Scientist: The binder covers a surface of helices and loops on a TIGR00725 family protein, where aromatic and aliphatic side chains lie among polar ones.

The target sequence is: MKPLIAVCGSDGDDEKLNEKILKLAEEVGAEIAKRGCILICGGRSGVMEAACKGAKREGGTTVGILPFSKSEANPYIDIAIESGLGHFRNYVIVSSADAVIGICGRWGTLNEISTAIILGKPTILIEGSGGVVDDIVHNKLLKGVEGNYHVAQNAKDAVDVAFRFIKDSRGFRD

The starting minibinder is: HRKLNKKERKETREQIEVLFEQIREVIKKTAEVDKEIEREGFVSEDDFDKLNLLAEKEDEIGEKVDALRAMLQ

Computed backbone of the complex, before any changes:
């Protein structure tokens, strides 16, 4: 079964997004696809769309878990799932993922990241990507939660770490 | 209040720290619900309601952080 790597980050209306962050997200998506992994996300715009674009550029498969209508899916989603769960769809994304990568983001992204750590998912945060990711790293928002995350400096590093954890984890599961 | 004086900026940063502590508490409570879900082996209606309420509270506190940060710019 191909690994699922979740990409969590800002929707397109986030004022903190800029071309540097969107290019970072695109590079993460491309690296996920190069590893033969499937990209899973909330299926909307911003970080999610950029990551899907990068994955498609490298011939990858993209899955979007939408809150209600798949008509909201960005144009780079291959498989759009209408969860009907609104914001709770984030639980489906994280619980399905073999690893989670956080980029920038607002408070919904904090929810996804914290859930990932609580559920014991390998979680990688790209430092310097702004938003809630930098708040978690620099302001210790997850201080009281059992579990760890990994800090990466760029797209390739983040995906290399994610893929290594998936390979190690599957050795035990099998 | 487009520009805050030195005292007001300090008070605003202190308020943000209080809000961060509230966010940490919400995340801790969320972890308790997730542990219960693992014990049950499914997401009960009560668990679903609790997780949604906690996510709404997290968003509410987060919006206050965003508003206070805007005042510091």
């Amino acid at each position: 079964m191909k690994p699922l790597i979740a990409v969590c980050g800002s929707d397109g209306d986030d004022e903190k997004l800029n071309e540097k962050i969107l290019k970072l997200a695109e590079e993460v998506g491309a690296e996920i696809a190069k590893r033969g992994c499937i990209l899973i996300c909330g299926g909307r715009s911003g970080v999610m769309e950029a990551a899907c674009k990068g994955a498609k550029r490298e011939g990858g498969t993209t899955v979007g878990i939408l809150p209600f209508s798949k008509s909201e899916a960005n144009p780079y989603i291959d498989i759009a799932i209408e969860s009907g769960l609104g914001h709770f769809r984030n639980y489906v994304i994280v619980s399905s993922a073999d690893a989670v990568i956080g980029i920038c983001g607002r408070w919904g992204t904090l929810n996804e990241i914290s859930t990932a750590i609580i559920l014991g998912k390998p979680t990688i945060l790209i430092e310097g990507s702004g938003g809630v990711v930098d708040d978690i790293v620099h302001n210790k928002l997850l201080k009281g939660v059992e579990g760890n995350y990994h800090v990466a400096q760029n797209a390739k590093d983040a995906v290399d770490v994610a893929f290594r954890f998936i390979k190690d984890s599957r050795g035990f599961r099998d | 209040h487009r520009k805050l004086n030195k005292k007001e900026r300090k008070e605003t940063r202190e308020q943000i720290e209080v809000l961060f502590e509230q966010i940490r508490e919400v995340i801790k409570k969320t972890a308790e619900v997730d542990k219960e879900i693992e014990r049950e082996g499914f997401v009960s209606e009560d668990d679903f309601d609790k997780l949604n309420l906690l996510a709404e509270k997290e968003d509410e506190i987060g919006e206050k952080v965003d508003a206070l940060r805007a005042m510091l710019q």

How do the two meet?

Colleague: The binder's first helix lays I23 against target W107, I27 against target L110 and S114, and A31 against target I118. Its second helix runs from target F88 to W107 and D135. Every structure and outcome here is computed, with no measured affinity behind it.

Scientist: What does V65→Y do?

Colleague: Binder V65, in the second helix, rests against target W107. The candidate ranks worse than the start. Tyrosine keeps that contact and hydrogen bonds to target D135, but binder R24 and I27 lose contacts. The larger ring may shift the first helix out of place.

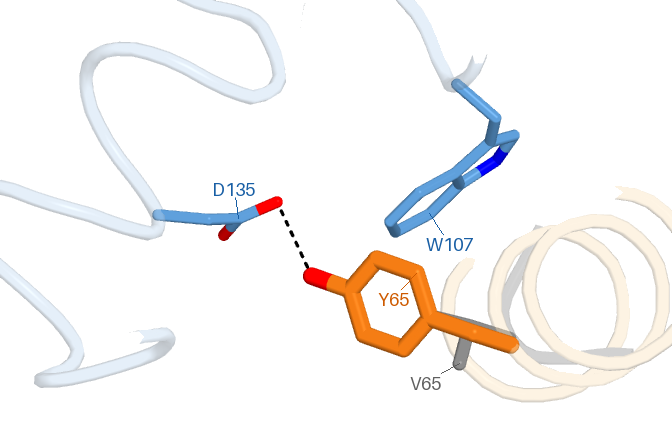
V65→Y beside target W107 and D135, with the old side chain gray, the new one orange and target residues blue. The close-ups each come from a single predicted structure, whose polar contacts are dashed; the discussion ignores those that don't recur across predictions.

Scientist: And R69→N, a turn further along?

Colleague: Binder R69 forms a salt bridge with target D135. Predicted affinity decreases. Asparagine finds no lasting partner, probably because it is too short to reach the carboxylate and has no charge to attract it.

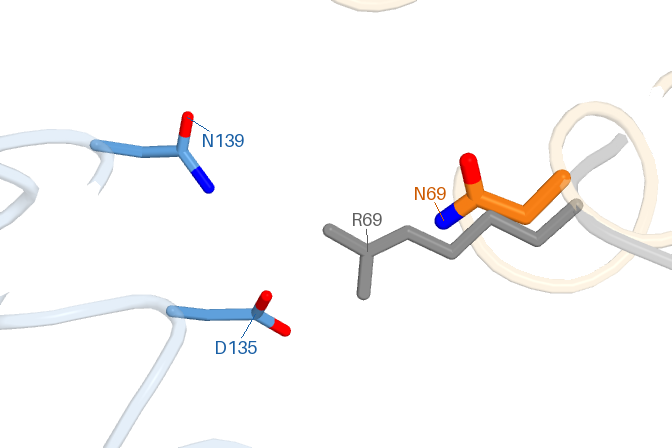
R69→N with target D135 and N139.

Scientist: What about L51→Y/A55→P?

Colleague: Both sit in the second helix, where L51 touches target F88 and Y91, and A55 only grazes target N111. This candidate ranks far higher and becomes the parent sequence, on which changes are built and judged.

Tyrosine keeps both aromatic neighbours, adds target H87, and hydrogen bonds to target N111 and T115. Proline meets target H87 and N111, while binder R24 trades a backbone bond at target N139 for bonds at L141 and K143. A ring tipped with a hydroxyl plausibly suits this partly polar site, though the pair alone cannot separate the two changes.

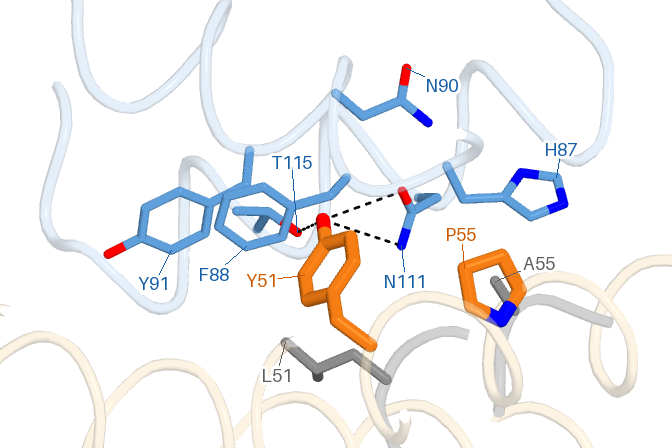
L51→Y/A55→P among target H87, F88, Y91, N111 and T115.

Scientist: How does G62→D fare?

Colleague: Binder G62, in the second helix, hydrogen bonds through its backbone to target W107. The predicted effect is strongly negative. Aspartate forms a salt bridge with target K16 and touches target R106, but the backbone bond disappears. Glycine probably leaves room for the tryptophan to approach the helix.

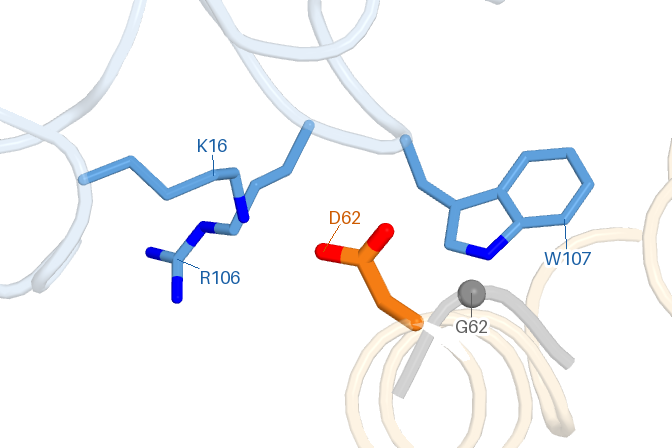
G62→D with target K16, R106 and W107, the old binder superimposed on the new pose.

Scientist: What happens with I37→M?

Colleague: Binder I37, in the first helix, lies against target F88 and Y91. The candidate is far inferior by the score. It cannot be placed reliably on the target, so no new contacts explain this. Perhaps branched isoleucine fits those rings better than flexible methionine.

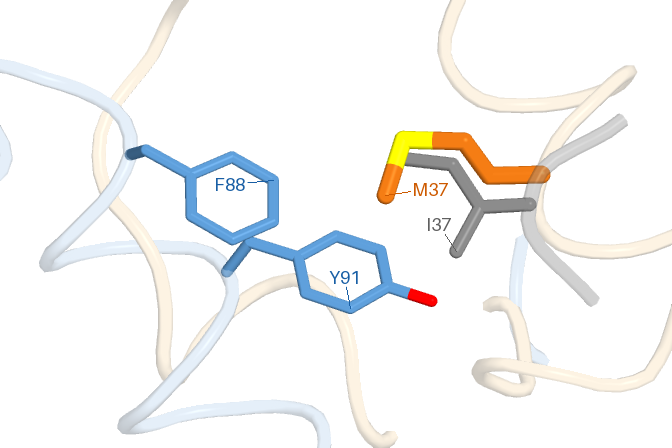
I37→M overlaid on the parent sequence's pose, with target F88 and Y91.

Scientist: And E32→A?

Colleague: Binder E32, also in the first helix, has no persistent contact with the target. The ranking is essentially unchanged, and the parent sequence keeps glutamate. Alanine finds no partner either, suggesting that this position contributes little to the interface.

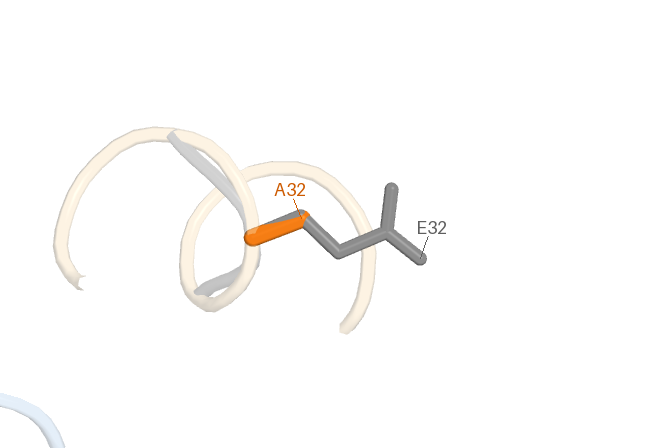
E32→A, with no target residue near enough to draw.

Scientist: What does E56→F do?

Colleague: Binder E56, in the second helix, touches target H87 and hydrogen bonds to it. This candidate ranks lower. Phenylalanine contacts target H87 and F88 but cannot make that bond, and binder N52 loses its bond to the backbone of target L85. Nonpolar contact seems a poor substitute for these polar links.

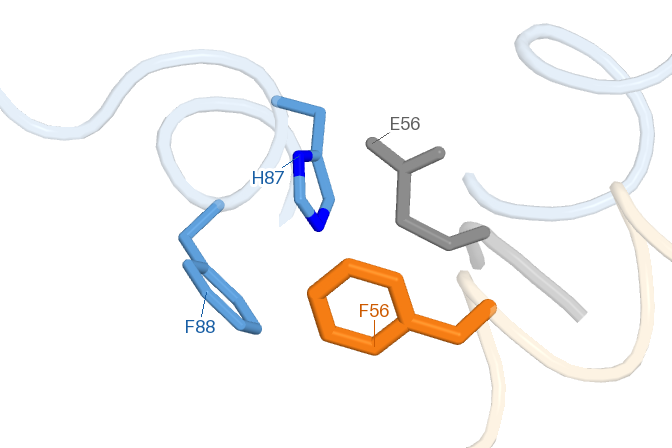
E56→F beside target H87 and F88.

Scientist: How about E58→P?

Colleague: Binder E58, midway along the second helix, just brushes target W107, L110 and N111. Predicted affinity decreases sharply. Proline touches target L110, but binder I23 leaves target W107, and binder R24 loses its bonds to target L141 and K143. Proline lacks the backbone hydrogen a helix uses, so it may distort this stretch.

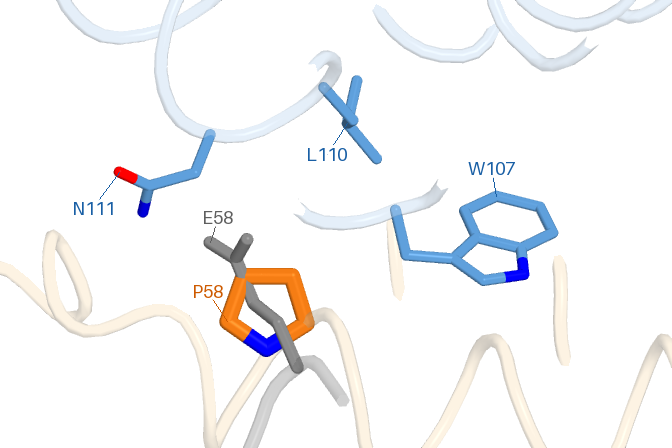
E58→P with target W107, L110 and N111.

Scientist: What comes of R24→Y/Y51→I?

Colleague: From the first helix, R24 bonds to the backbone of target loop residues K140, L141 and K143. Binder Y51 sits among the target's rings, bonding to N111 and T115. The candidate ranks far worse, and no dependable arrangement of the complex emerges. Isoleucine has no hydroxyl, and tyrosine cannot reproduce arginine's spread of hydrogen bond donors, so either change or both could be responsible.

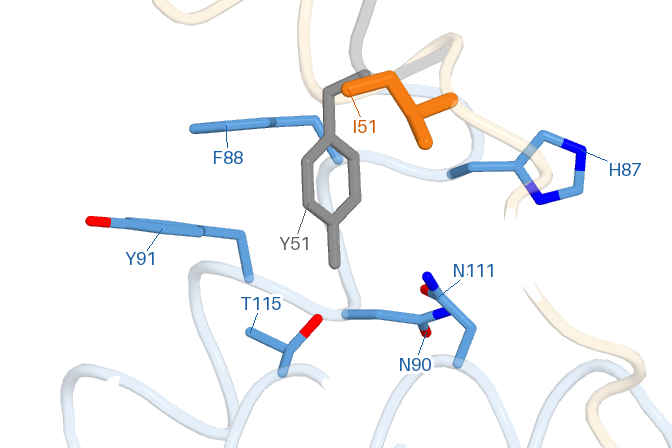
Y51→I overlaid on the parent sequence's pose, with target H87, F88, Y91, N111 and T115.

Scientist: And A31→I/D66→M?

Colleague: In the first helix, A31 touches target I118. In the second, D66 lies against target W107 and hydrogen bonds to it. Together their predicted effect is strongly negative. Isoleucine adds target V145, while methionine gives up the tryptophan for target K16. Losing that bond is a plausible cause, but crowding at binder position 31 could also contribute.

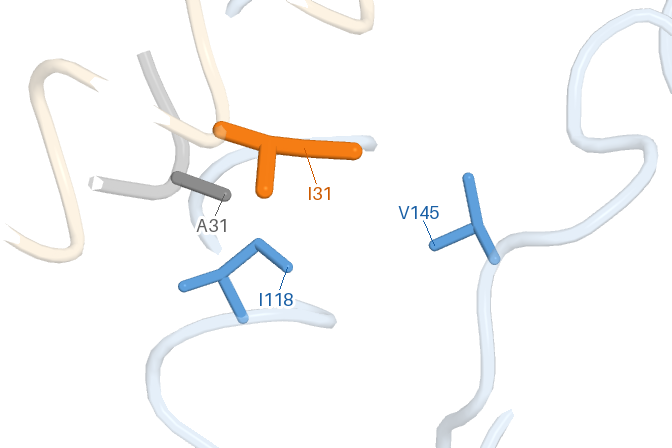
A31→I beside target I118 and V145.

Scientist: What about I27→L?

Colleague: Binder I27, in the first helix, contacts target L110, S114 and V145. Predicted affinity stays about level, so isoleucine remains. Leucine keeps only target L110, while binder D34 gains a hydrogen bond to target T115. The losses and gains may roughly cancel.

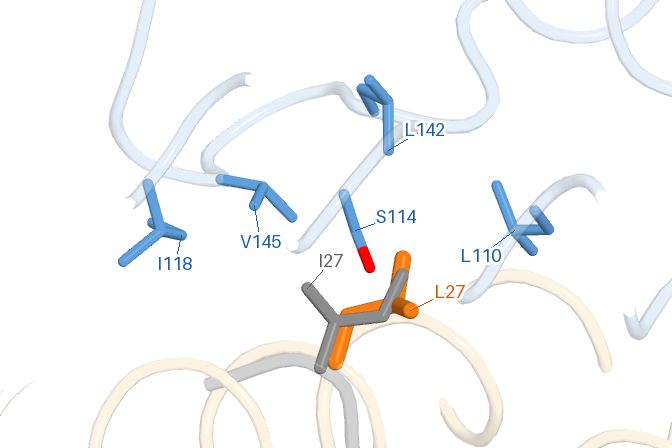
I27→L among target L110, S114, I118, L142 and V145.

Scientist: How does D34→Q/F48→W fare?

Colleague: D34, in the first helix, meets target Y91, I118 and L119, and F48, in the second, meets target L85 and F88. The candidate ranks far lower. Glutamine retains only target I118 and tryptophan only target F88, and binder R24 loses its bonds to target L141 and K143. Both replacements are larger yet touch fewer residues, suggesting a poorer fit, although neither is tested alone.

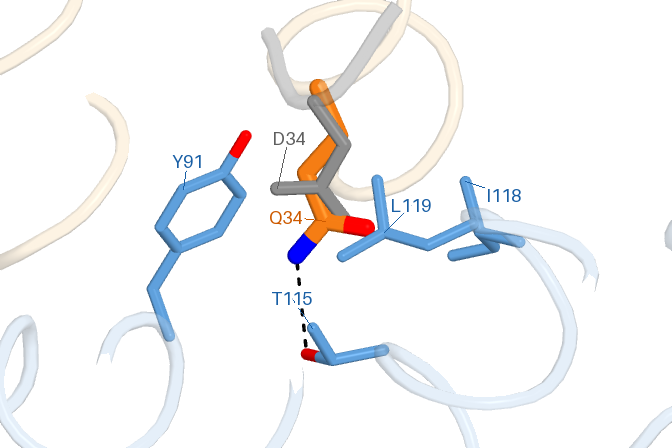
D34→Q with target Y91, T115, I118 and L119.

Scientist: What does E56→D do?

Colleague: Binder E56 still leans on target H87 and hydrogen bonds to it. The candidate is superior by the score, so D56 joins the parent sequence. Aspartate keeps the bond without the packing. Elsewhere, binder D34 gains a bond to target Y91, and binder I23 reaches target L141. Taken with the phenylalanine result, this suggests that the polar bond is what matters, and that a shorter acid lets the helices settle better.

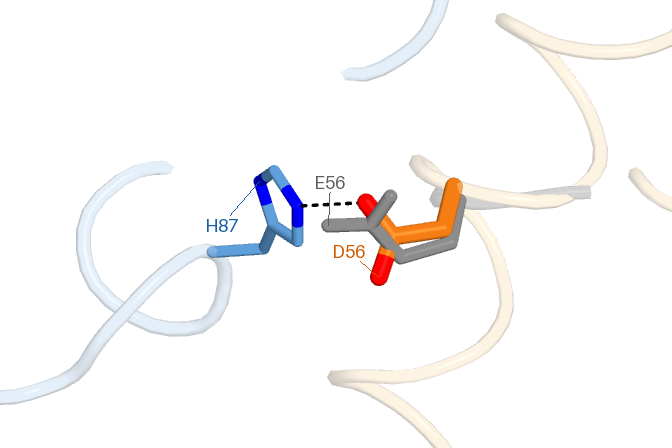
E56→D beside target H87.

Scientist: And G62→A?

Colleague: Binder G62 supplies the backbone bond to target W107. Predicted affinity decreases greatly, and the binder has no trustworthy placement. With alanine and aspartate both faring badly, the likely reading is that even a methyl group obstructs this close approach.

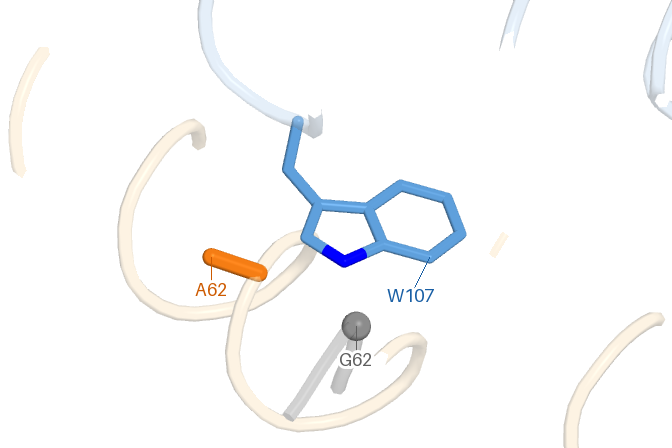
G62→A overlaid on the parent sequence's pose, with target W107.

Scientist: What happens with V43→Y?

Colleague: V43, in the loop between the binder's helices, touches target F88. This candidate is inferior by the score. Tyrosine touches the same residue, and binder I27 regains target L110, so the contacts leave the decline unexplained.

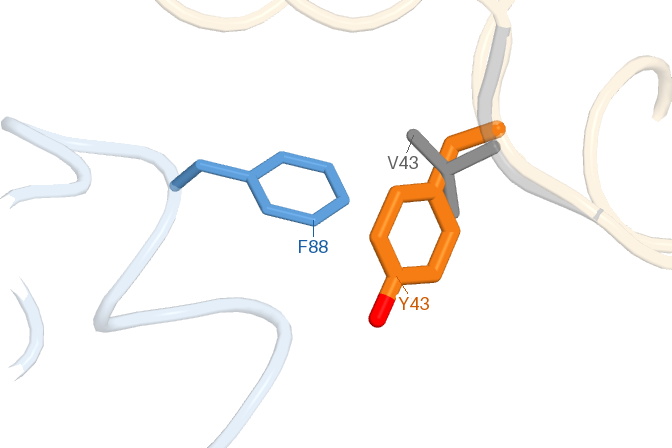
V43→Y beside target F88.

Scientist: How about P55→A?

Colleague: Binder P55 rests against target H87 and N111. Predicted affinity increases, and the parent sequence takes back its original alanine. A55 touches target H87, while binder E58 now settles against target L110 and N111. Alanine probably allows a more regular helix. This also points to Y51 as the source of the earlier paired gain.

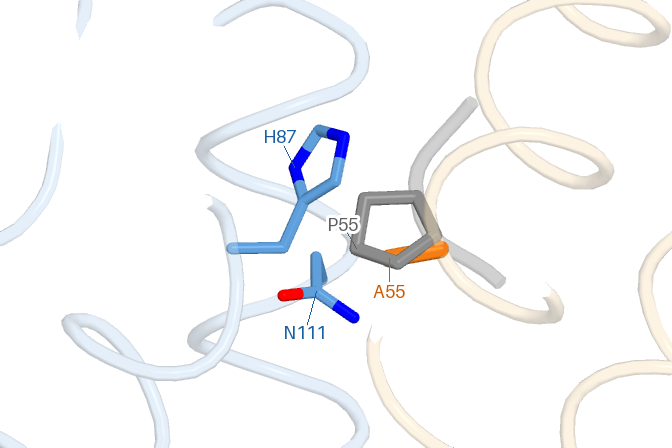
P55→A with target H87 and N111.

Scientist: What comes of Y51→L/R69→K?

Colleague: Binder Y51 contacts target H87, F88 and Y91 and bonds to target N111 and T115, while binder R69 pairs with target D135. The candidate ranks far worse. Lysine preserves the salt bridge, but leucine keeps only target F88, and binder D34 and N52 lose hydrogen bonds nearby. Removing tyrosine looks the likelier cause, though a cost from lysine cannot be excluded.

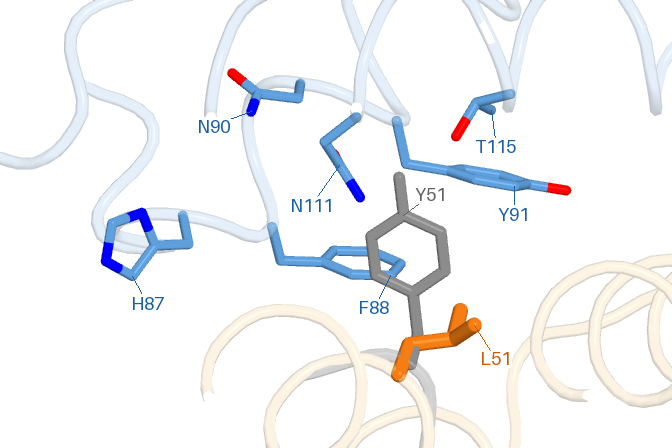
Y51→L among target H87, F88, Y91, N111 and T115.

Scientist: Which design is best overall?

Colleague: The one carrying L51→Y/E56→D, which ranks far better than the start and has a confidently predicted interface.

Its sequence is: HRKLNKKERKETREQIEVLFEQIREVIKKTAEVDKEIEREGFVSEDDFDKYNLLADKEDEIGEKVDALRAMLQ

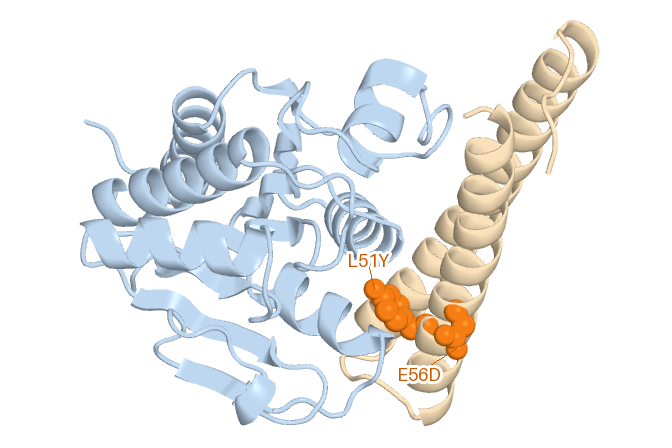
The whole final complex, with the target pale blue, the binder pale orange and the side chains of L51→Y/E56→D as orange spheres.

Scientist: So what does this target want from a binder?

Colleague: The predictions favor tyrosine at binder position 51, its ring among target H87, F88 and Y91 and its hydroxyl within reach of target N111 and T115. Beside target H87, they prefer alanine at binder position 55 and a short acid at 56. Around target W107, they favor glycine at binder position 62, with compact V65 and hydrogen bonding D66, followed by a positive side chain at 69 for target D135.

The best model also keeps binder R24 bonded to the target's loop backbone, an aliphatic side chain at binder position 27, and binder I37, V43 and F48 against the target's aromatic patch.

The predictions disfavor a side chain at binder position 62, proline at 58, methionine at 37, and aromatic rings at 43, 56 or 65. They also warn against trading an established hydrogen bond for a new contact, since several candidates gain partners and still rank lower.